The target is a putative pterin-4-alpha-carbinolamine dehydratase from Cellvibrionales. The site combines a stretch of strand, a neighbouring helix and loops carrying histidine and tryptophan side chains.

Target sequence: MASNLLNLDCNSDYSNSEKMDSETIATHLAQISGWKLVSSNNESRIVRTFSCQNFKKAIELASKIGAEADRQDHHPSILVEWGKCTVTWWTHALGGLHLNDFIMAKKSEKLALLDT

The starting design, a 63-residue minibinder: MSEKKKRKVKPIVLFKEGAEFEPVEEELTEEEIELGRKFFKKLAKNRKSKDYYAAFFVDDEED

Predicted starting complex, target first:
């Protein structure tokens, strides 16, 4: 089994890091098939919309993801709509994607599954 | 009780610097709007980073 993203913690020290290239992005995306690669402000980002039963459930998911982001010191953008929670990850300091973004995407998936 | 069951709102819950949002107008009950406001206030209170902020947009003109 490939390295389990769920078992990793984010590292906010980017002093020796650079944004991922396209090949590395594709490799990590294969581990999280529900996410889409997008470009916004000339930065690569990954986005997923989670379906929820109603607005309360969407807010609850956003709250859980926000709490994990606080624990990991790496934060997303989250848009909540009735029955939907859209989460976007990227690393602003690098202007693109970093392993942290894929770690958090996988943790977001787990948090969404636990709401059922 | 008031029978105004839903209001038109454009909620945005959490974002960080550089975020681009295209919120969709939603029809939410007063209970749902208040839930979003409470979540937003809690998130903004606990935030440690200047690199992101939370916002929640509600159209109050209908009230």
């Amino acid at each position: 089994m490939a390295s389990n993203l769920l078992n990793l913690d984010c590292n906010s020290d980017y002093s020796n890091s650079e944004k991922m290239d396209s090949e590395t992005i594709a490799t990590h995306l294969a581990q999280i098939s529900g996410w889409k690669l997008v470009s916004s402000n000339n930065e690569s980002r990954i986005v997923r919309t989670f379906s929820c039963q109603n607005f309360k459930k969407a807010i609850e998911l956003a709250s859980k993801i926000g709490a994990e982001a606080d624990r990991q010191d790496h934060h997303p953008s989250i848009l909540v709509e009735w029955g939907k929670c859209t989460v976007t990850w990227w690393t602003h300091a690098l202007g693109g994607l970093h392993l942290n973004d894929f770690i958090m995407a996988k943790k977001s998936e787990k948090l969404a599954l636990l709401d059922t | 009780m008031s029978e105004k069951k839903k209001r038109k709102v454009k909620p945005i819950v959490l974002f960080k610097e550089g975020a681009e949002f295209e919120p969709v107008e939603e029809e939410l009950t007063e209970e749902e709007i208040e839930l979003g406001r409470k979540f937003f206030k809690k998130l903004a209170k606990n935030r440690k980073s200047k690199d992101y902020y939370a916002a929640f947009f509600v159209d109050d003109e209908e009230d």

Binder residues 12–14 lie along target strand residues I78–V80, while the binder's first helix meets target F55, K56, I59 and S63. Every structure and binding change here comes from computation, not experiment. Each mutant is built on the baseline, the best design so far, and all edits are to the binder.

## Mutant 1

K16→S + N46→E is predicted to be harmless. Loop residue K16 rests against target H75 and W90 and hydrogen-bonds to their backbones. Serine gives that up but forms a backbone hydrogen bond with target P76, which may compensate. Helix position 46 hardly participates in either form. The starting design remains the baseline.

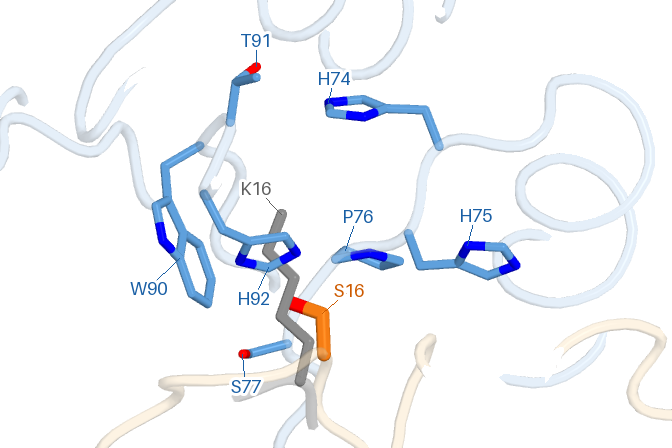
K16→S near target H75, P76 and W90, with the old side chain gray, the new one orange and target residues blue. In every panel, a dashed line is a polar contact in that particular model; some don't hold up in repeat predictions, and the text doesn't count them.

## Mutant 2

F15→Y + A19→M + E26→K gives a predicted loss and is dropped. F15 and A19 only graze the target around S77, and E26 sits near the like-charged target E81. Lysine might seem a better neighbour for that acid, but the mutant cannot be placed reliably, so contacts offer no explanation.

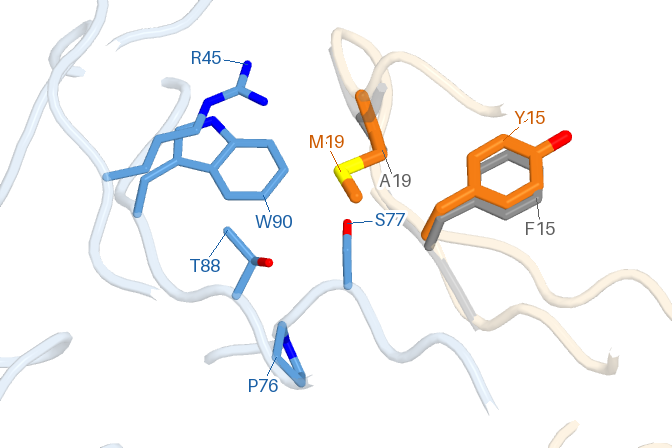
A19→M and F15→Y near target R45, P76, S77 and W90.

## Mutant 3

P11→L + L14→P + E26→S leaves predicted binding about level. Proline lacks an amide hydrogen, and strand position 14 loses its backbone bond to target I78. Meanwhile S26 removes a like charge and bonds to the backbone of target W82, possibly offsetting the loss. Position 11 stays peripheral, and the baseline stands.

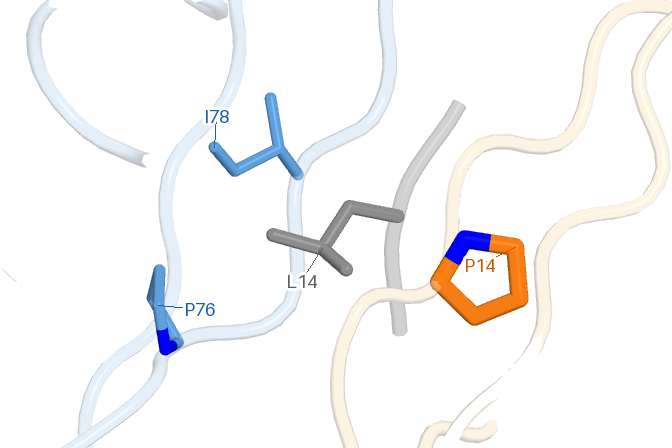
L14→P beside target P76 and I78.

## Mutant 4

E26→D + F39→M scores alongside the baseline and is not kept. The shorter aspartate hydrogen-bonds to the backbone of target W82. On the binder's helix, methionine retains phenylalanine's contacts with target I59 and S63, though not A62, suggesting that a ring is optional here.

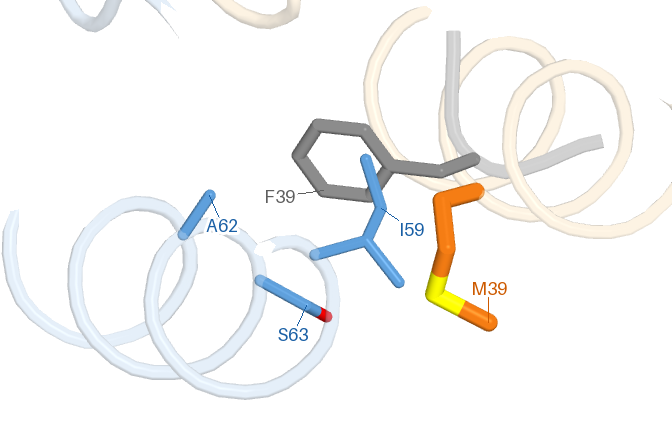
F39→M facing target I59, A62 and S63.

## Mutant 5

K16→L + E20→P makes little predicted difference, so the baseline holds. Leucine leans on target H75 and P76 and makes a backbone bond to target S77, replacing the lysine's interactions. Proline gives up E20's hydrogen bonds to target S40 and N41. This loop appears to allow more than one arrangement.

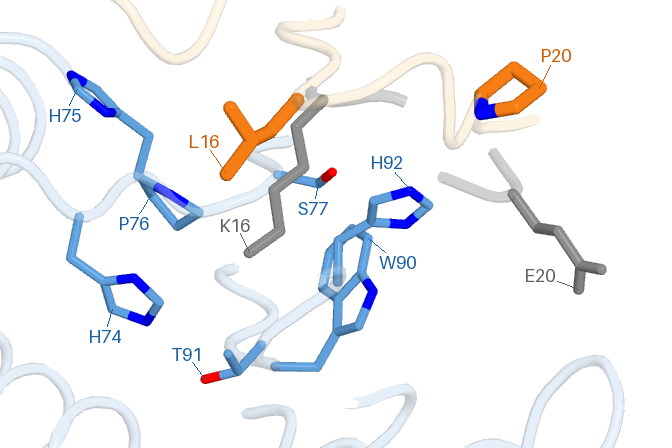
K16→L and E20→P, with target H75, P76, S77 and W90.

## Mutant 6

For P23→I + F39→A, the prediction is a tie, and neither edit is kept. Loop position 23 loses its contact with target L79, and alanine scarcely reaches target I59 and S63. The contacts do not explain why this is tolerated.

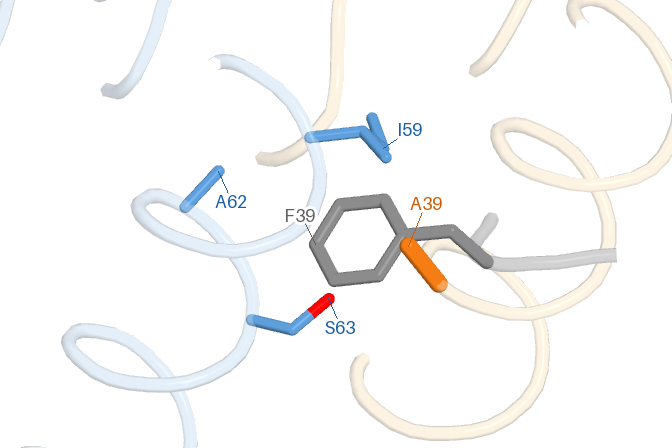
F39→A opposite target I59, A62 and S63.

## Mutant 7

P11→E + K16→N + L35→A comes out behind in the prediction and is discarded. No dependable complex emerges. Since position 16 has accepted other residues, suspicion falls on trimming L35, which covers target K56 and I59, or on adding charge near target F55 and L79. Neither is isolated.

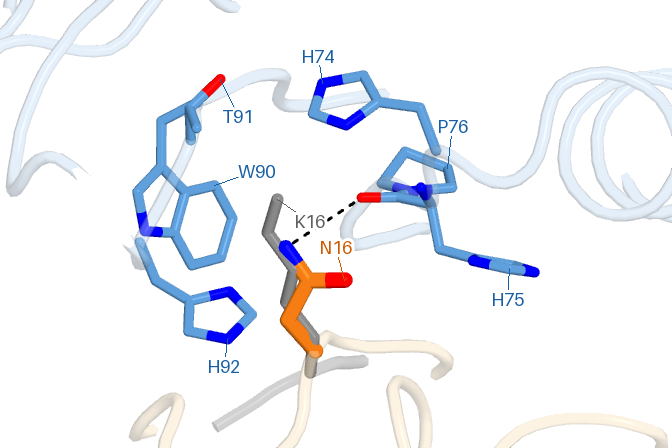
K16→N near target H75, P76 and W90.

## Mutant 8

V13→I + L28→A + Y52→I brings a large predicted loss and is set aside. In the baseline, V13 touches target V80, L28 touches target F55, and Y52 lies against target H75 while hydrogen-bonding to target D70. Disturbing these separate supports together may be too much, though the mutant's placement is too uncertain to tell.

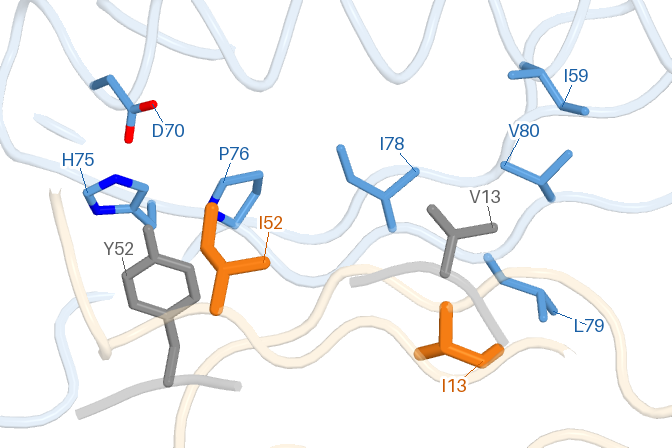
V13→I and Y52→I, with target D70, H75 and V80.

## Mutant 9

E20→K + E32→V + F39→W is predicted to diminish binding sharply, and the baseline stays. Valine cannot reproduce the hydrogen bond from helix residue E32 to target W82, and tryptophan may crowd target I59 and S63. Lysine also reverses the charge beside target S40 and N41. With no trustworthy docked structure, these remain possibilities.

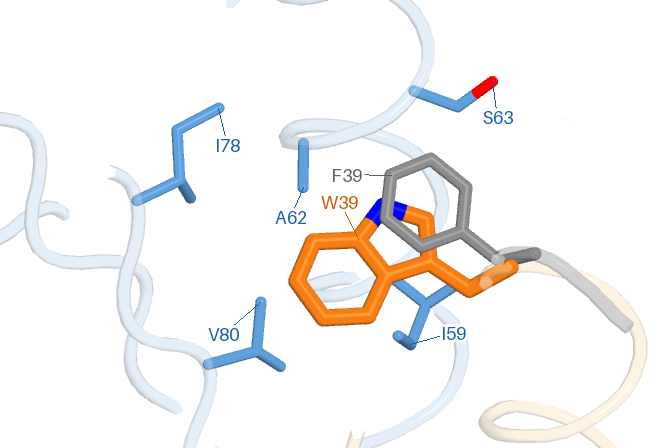
F39→W laid onto the baseline's position near target I59, A62 and S63.

## Mutant 10

P11→E + E17→F + G18→H scores far below the baseline, finds no convincing placement and is dropped. P11 and E17 are marginal contacts, but G18 hydrogen-bonds through its backbone to target R45. Glycine permits backbone angles that other residues resist, so histidine could distort this loop.

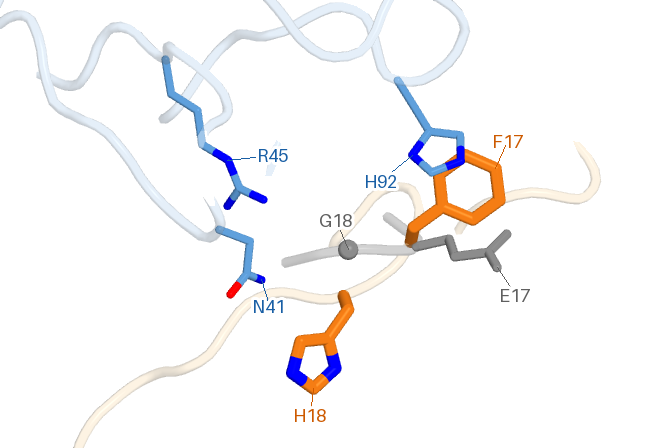
E17→F and G18→H near target N41, R45 and H92.

## Mutant 11

F15→G + F21→Y + A54→P is neutral in the prediction and is not adopted. Position 15 has little contact to lose, and position 54 has no lasting contact. Tyrosine lets go of target S77 and L79, which F21 touches, while binder P11 settles against target L79, perhaps making up the difference.

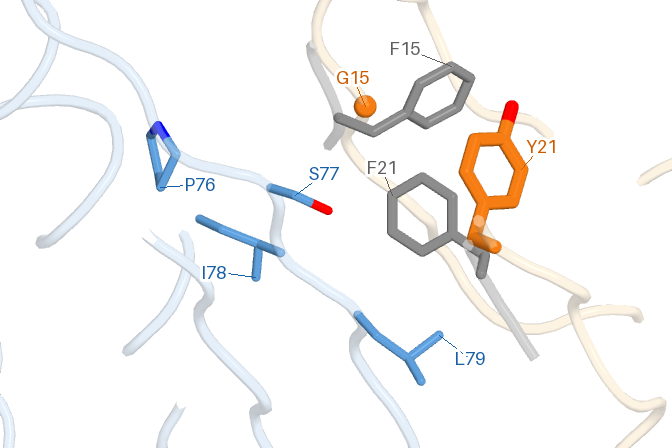
F21→Y and F15→G beside target P76, S77 and L79.

## Mutant 12

F21→Y + L43→F + Y52→W brings a large predicted gain and becomes the baseline. Y21 keeps the contacts with target S77 and L79, and F43 makes no lasting contact. The clearest change is at loop position 52. Tryptophan gives up tyrosine's bond to target D70 but spreads across target G66, H75 and P76, hydrogen-bonding to the P76 backbone. A broad ring with an NH donor plausibly suits this surface, although the edit is not tested alone.

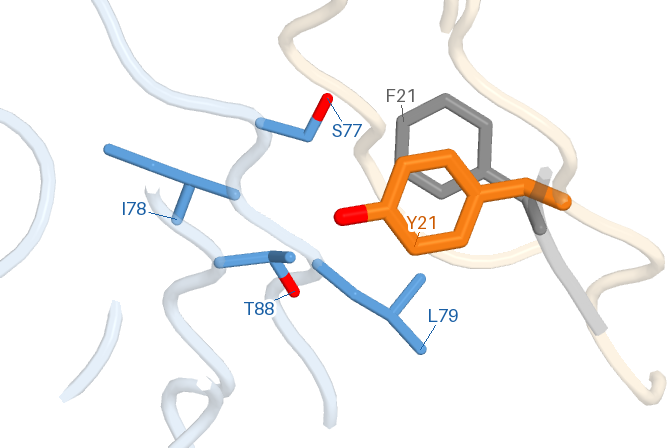
F21→Y beside target S77, I78 and L79.

## Mutant 13

G18→A + E20→L is predicted to be very harmful and is not kept. The hydrogen bonds from G18 to target R45 and from E20 to target S40 and N41 disappear. Leucine instead lies against target R45 and W90, while binder I12 loses target I59 and V80. The new contacts seem a poor trade for a wider shift in the interface.

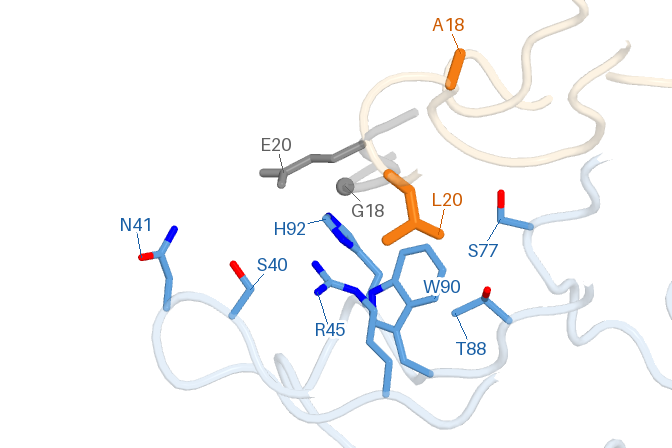
G18→A and E20→L near target S40, N41, R45 and W90.

## Mutant 14

With E17→R + L35→M + W52→F, the design falls far behind in the prediction, so the baseline holds. R17 still touches target H92, and M35 still touches target K56. Phenylalanine, smaller than tryptophan and lacking its NH, has no lasting hold on target G66, H75 or P76, making it the likeliest cause.

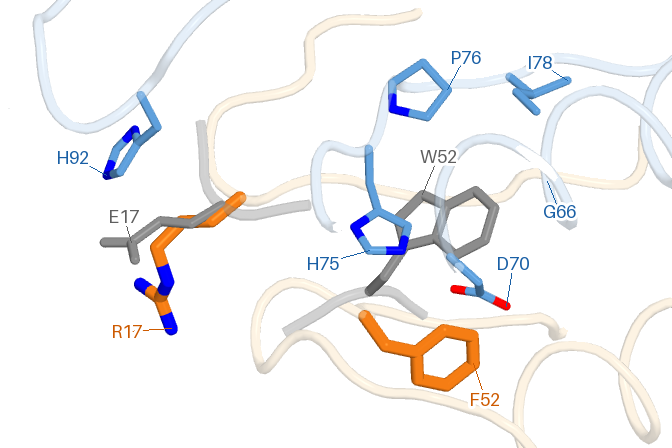
W52→F and E17→R, with target G66, H75, P76 and H92.

## Mutant 15

L14→A + E17→K + L28→A produces a large predicted loss and is discarded. The alanines shorten side chains that cover target I78, F55 and W82, and lysine reverses the charge beside target H92. Lost hydrophobic burial is a reasonable guess, but the complex is too uncertain to support it.

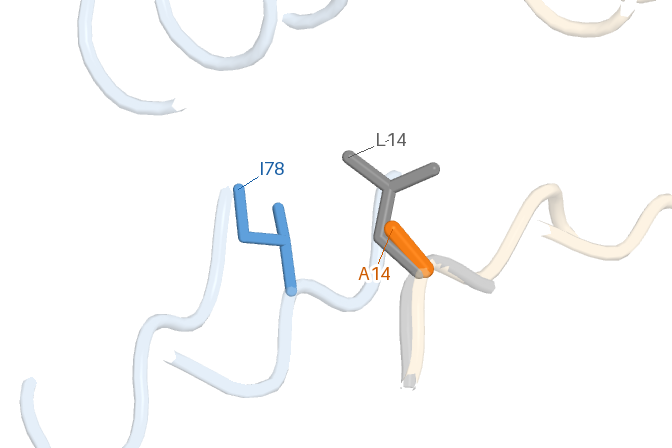
L14→A beside target I78.

## Mutant 16

E26→F + K48→N + W52→S scores far below the baseline and is dropped. F26 adds target F55 to this position's contacts with target E81 and W82. However, N48 loses the lysine's contact with target D70, and serine loses everything W52 provides. Those losses could mask any benefit at position 26.

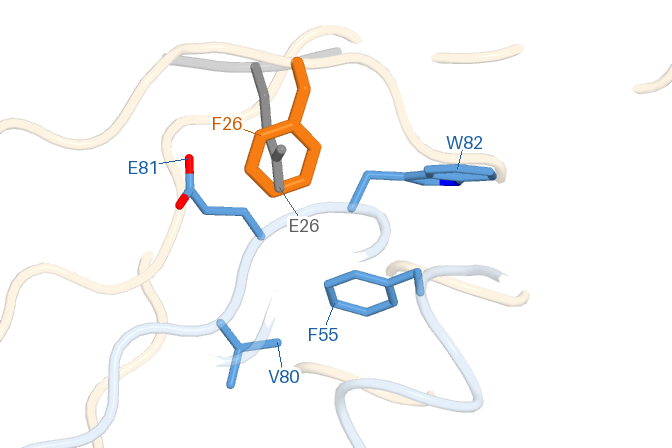
E26→F against target F55, E81 and W82.

## Mutant 17

G18→L + A19→T + E32→I is predicted to diminish binding greatly, leaving the baseline unchanged. No reliable arrangement is found. The edits enlarge two small loop residues near target R45 and remove the side chain that hydrogen-bonds to target W82. Either change could matter.

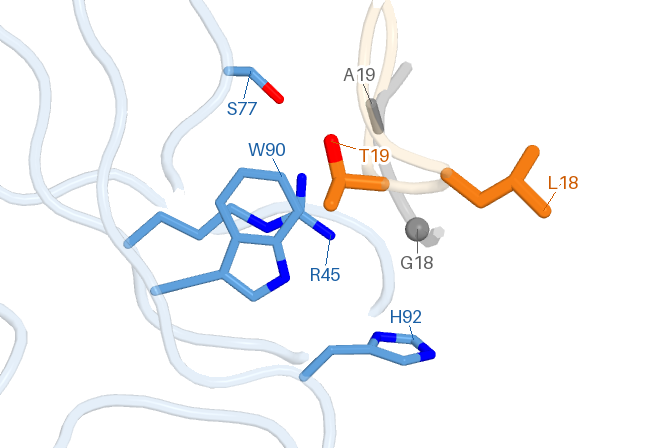
G18→L and A19→T laid onto the baseline's position near target R45, S77 and W90.

## Mutant 18

P11→A + E20→P + S49→Q comes out far behind in the prediction and is not kept. Alanine loses proline's contacts with target L79 and E81, P20 forfeits the bonds to target S40 and N41, and position 49 remains marginal. Mutant 5 tolerates E20→P, so either the other edits or the changed baseline probably matter.

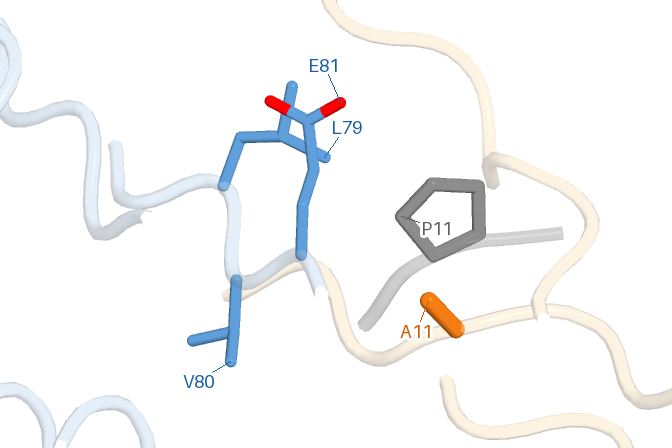
P11→A near target L79, V80 and E81.

## Mutant 19

E26→M + N46→E is predicted to boost binding and becomes the baseline. Methionine gives up a hydrogen bond to the backbone of target W82, but removes the like charge beside target E81 and extends its contacts to target F55. A flexible, nonpolar chain plausibly suits these aromatic neighbours. E46 makes no lasting contact, which points to M26 without proving it.

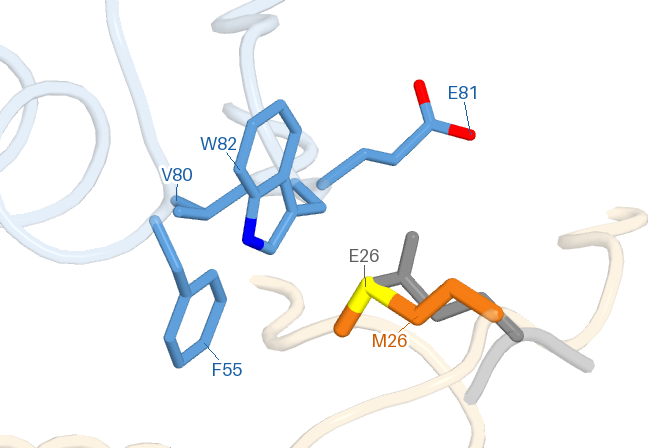
E26→M against target F55, E81 and W82.

## What the target favors

The best design overall is mutant 19, carrying F21→Y + E26→M + L43→F + N46→E + Y52→W. It scores far above the start, and its interface is modelled with confidence.

Final sequence: MSEKKKRKVKPIVLFKEGAEYEPVEMELTEEEIELGRKFFKKFAKERKSKDWYAAFFVDDEED

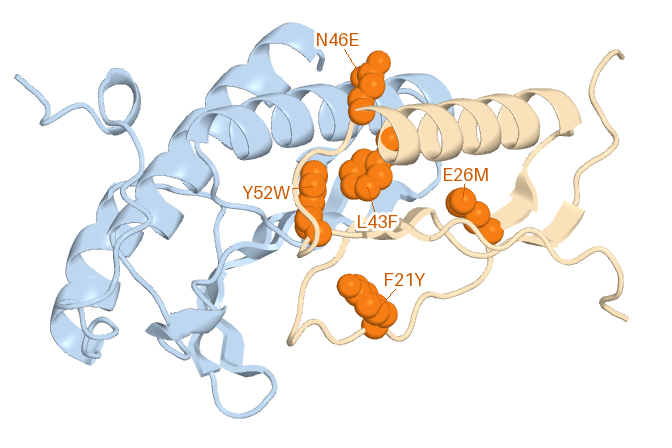
The final complex, with the target pale blue, the binder pale orange and side chains that differ from the start as orange spheres.

The predictions favor a binder strand that pairs with the target's, with nonpolar I12 and L14 making backbone bonds to target V80 and I78. They favor tryptophan at binder position 52, covering target G66, H75 and P76 and bonding to the P76 backbone. Around target F55 and W82, they favor nonpolar M26 and L28, with E32 supplying a hydrogen bond. Near target R45, S40 and N41, they favor glycine at binder position 18 and, less consistently, glutamate at 20.

Binder positions 16 and 39 appear more forgiving, though lysine and phenylalanine remain there. The changes to avoid are shrinking W52, trimming L28, giving G18 a side chain and making E32 nonpolar. Each appears only in mutants with large predicted losses, but always alongside other edits, so its individual cost remains an inference.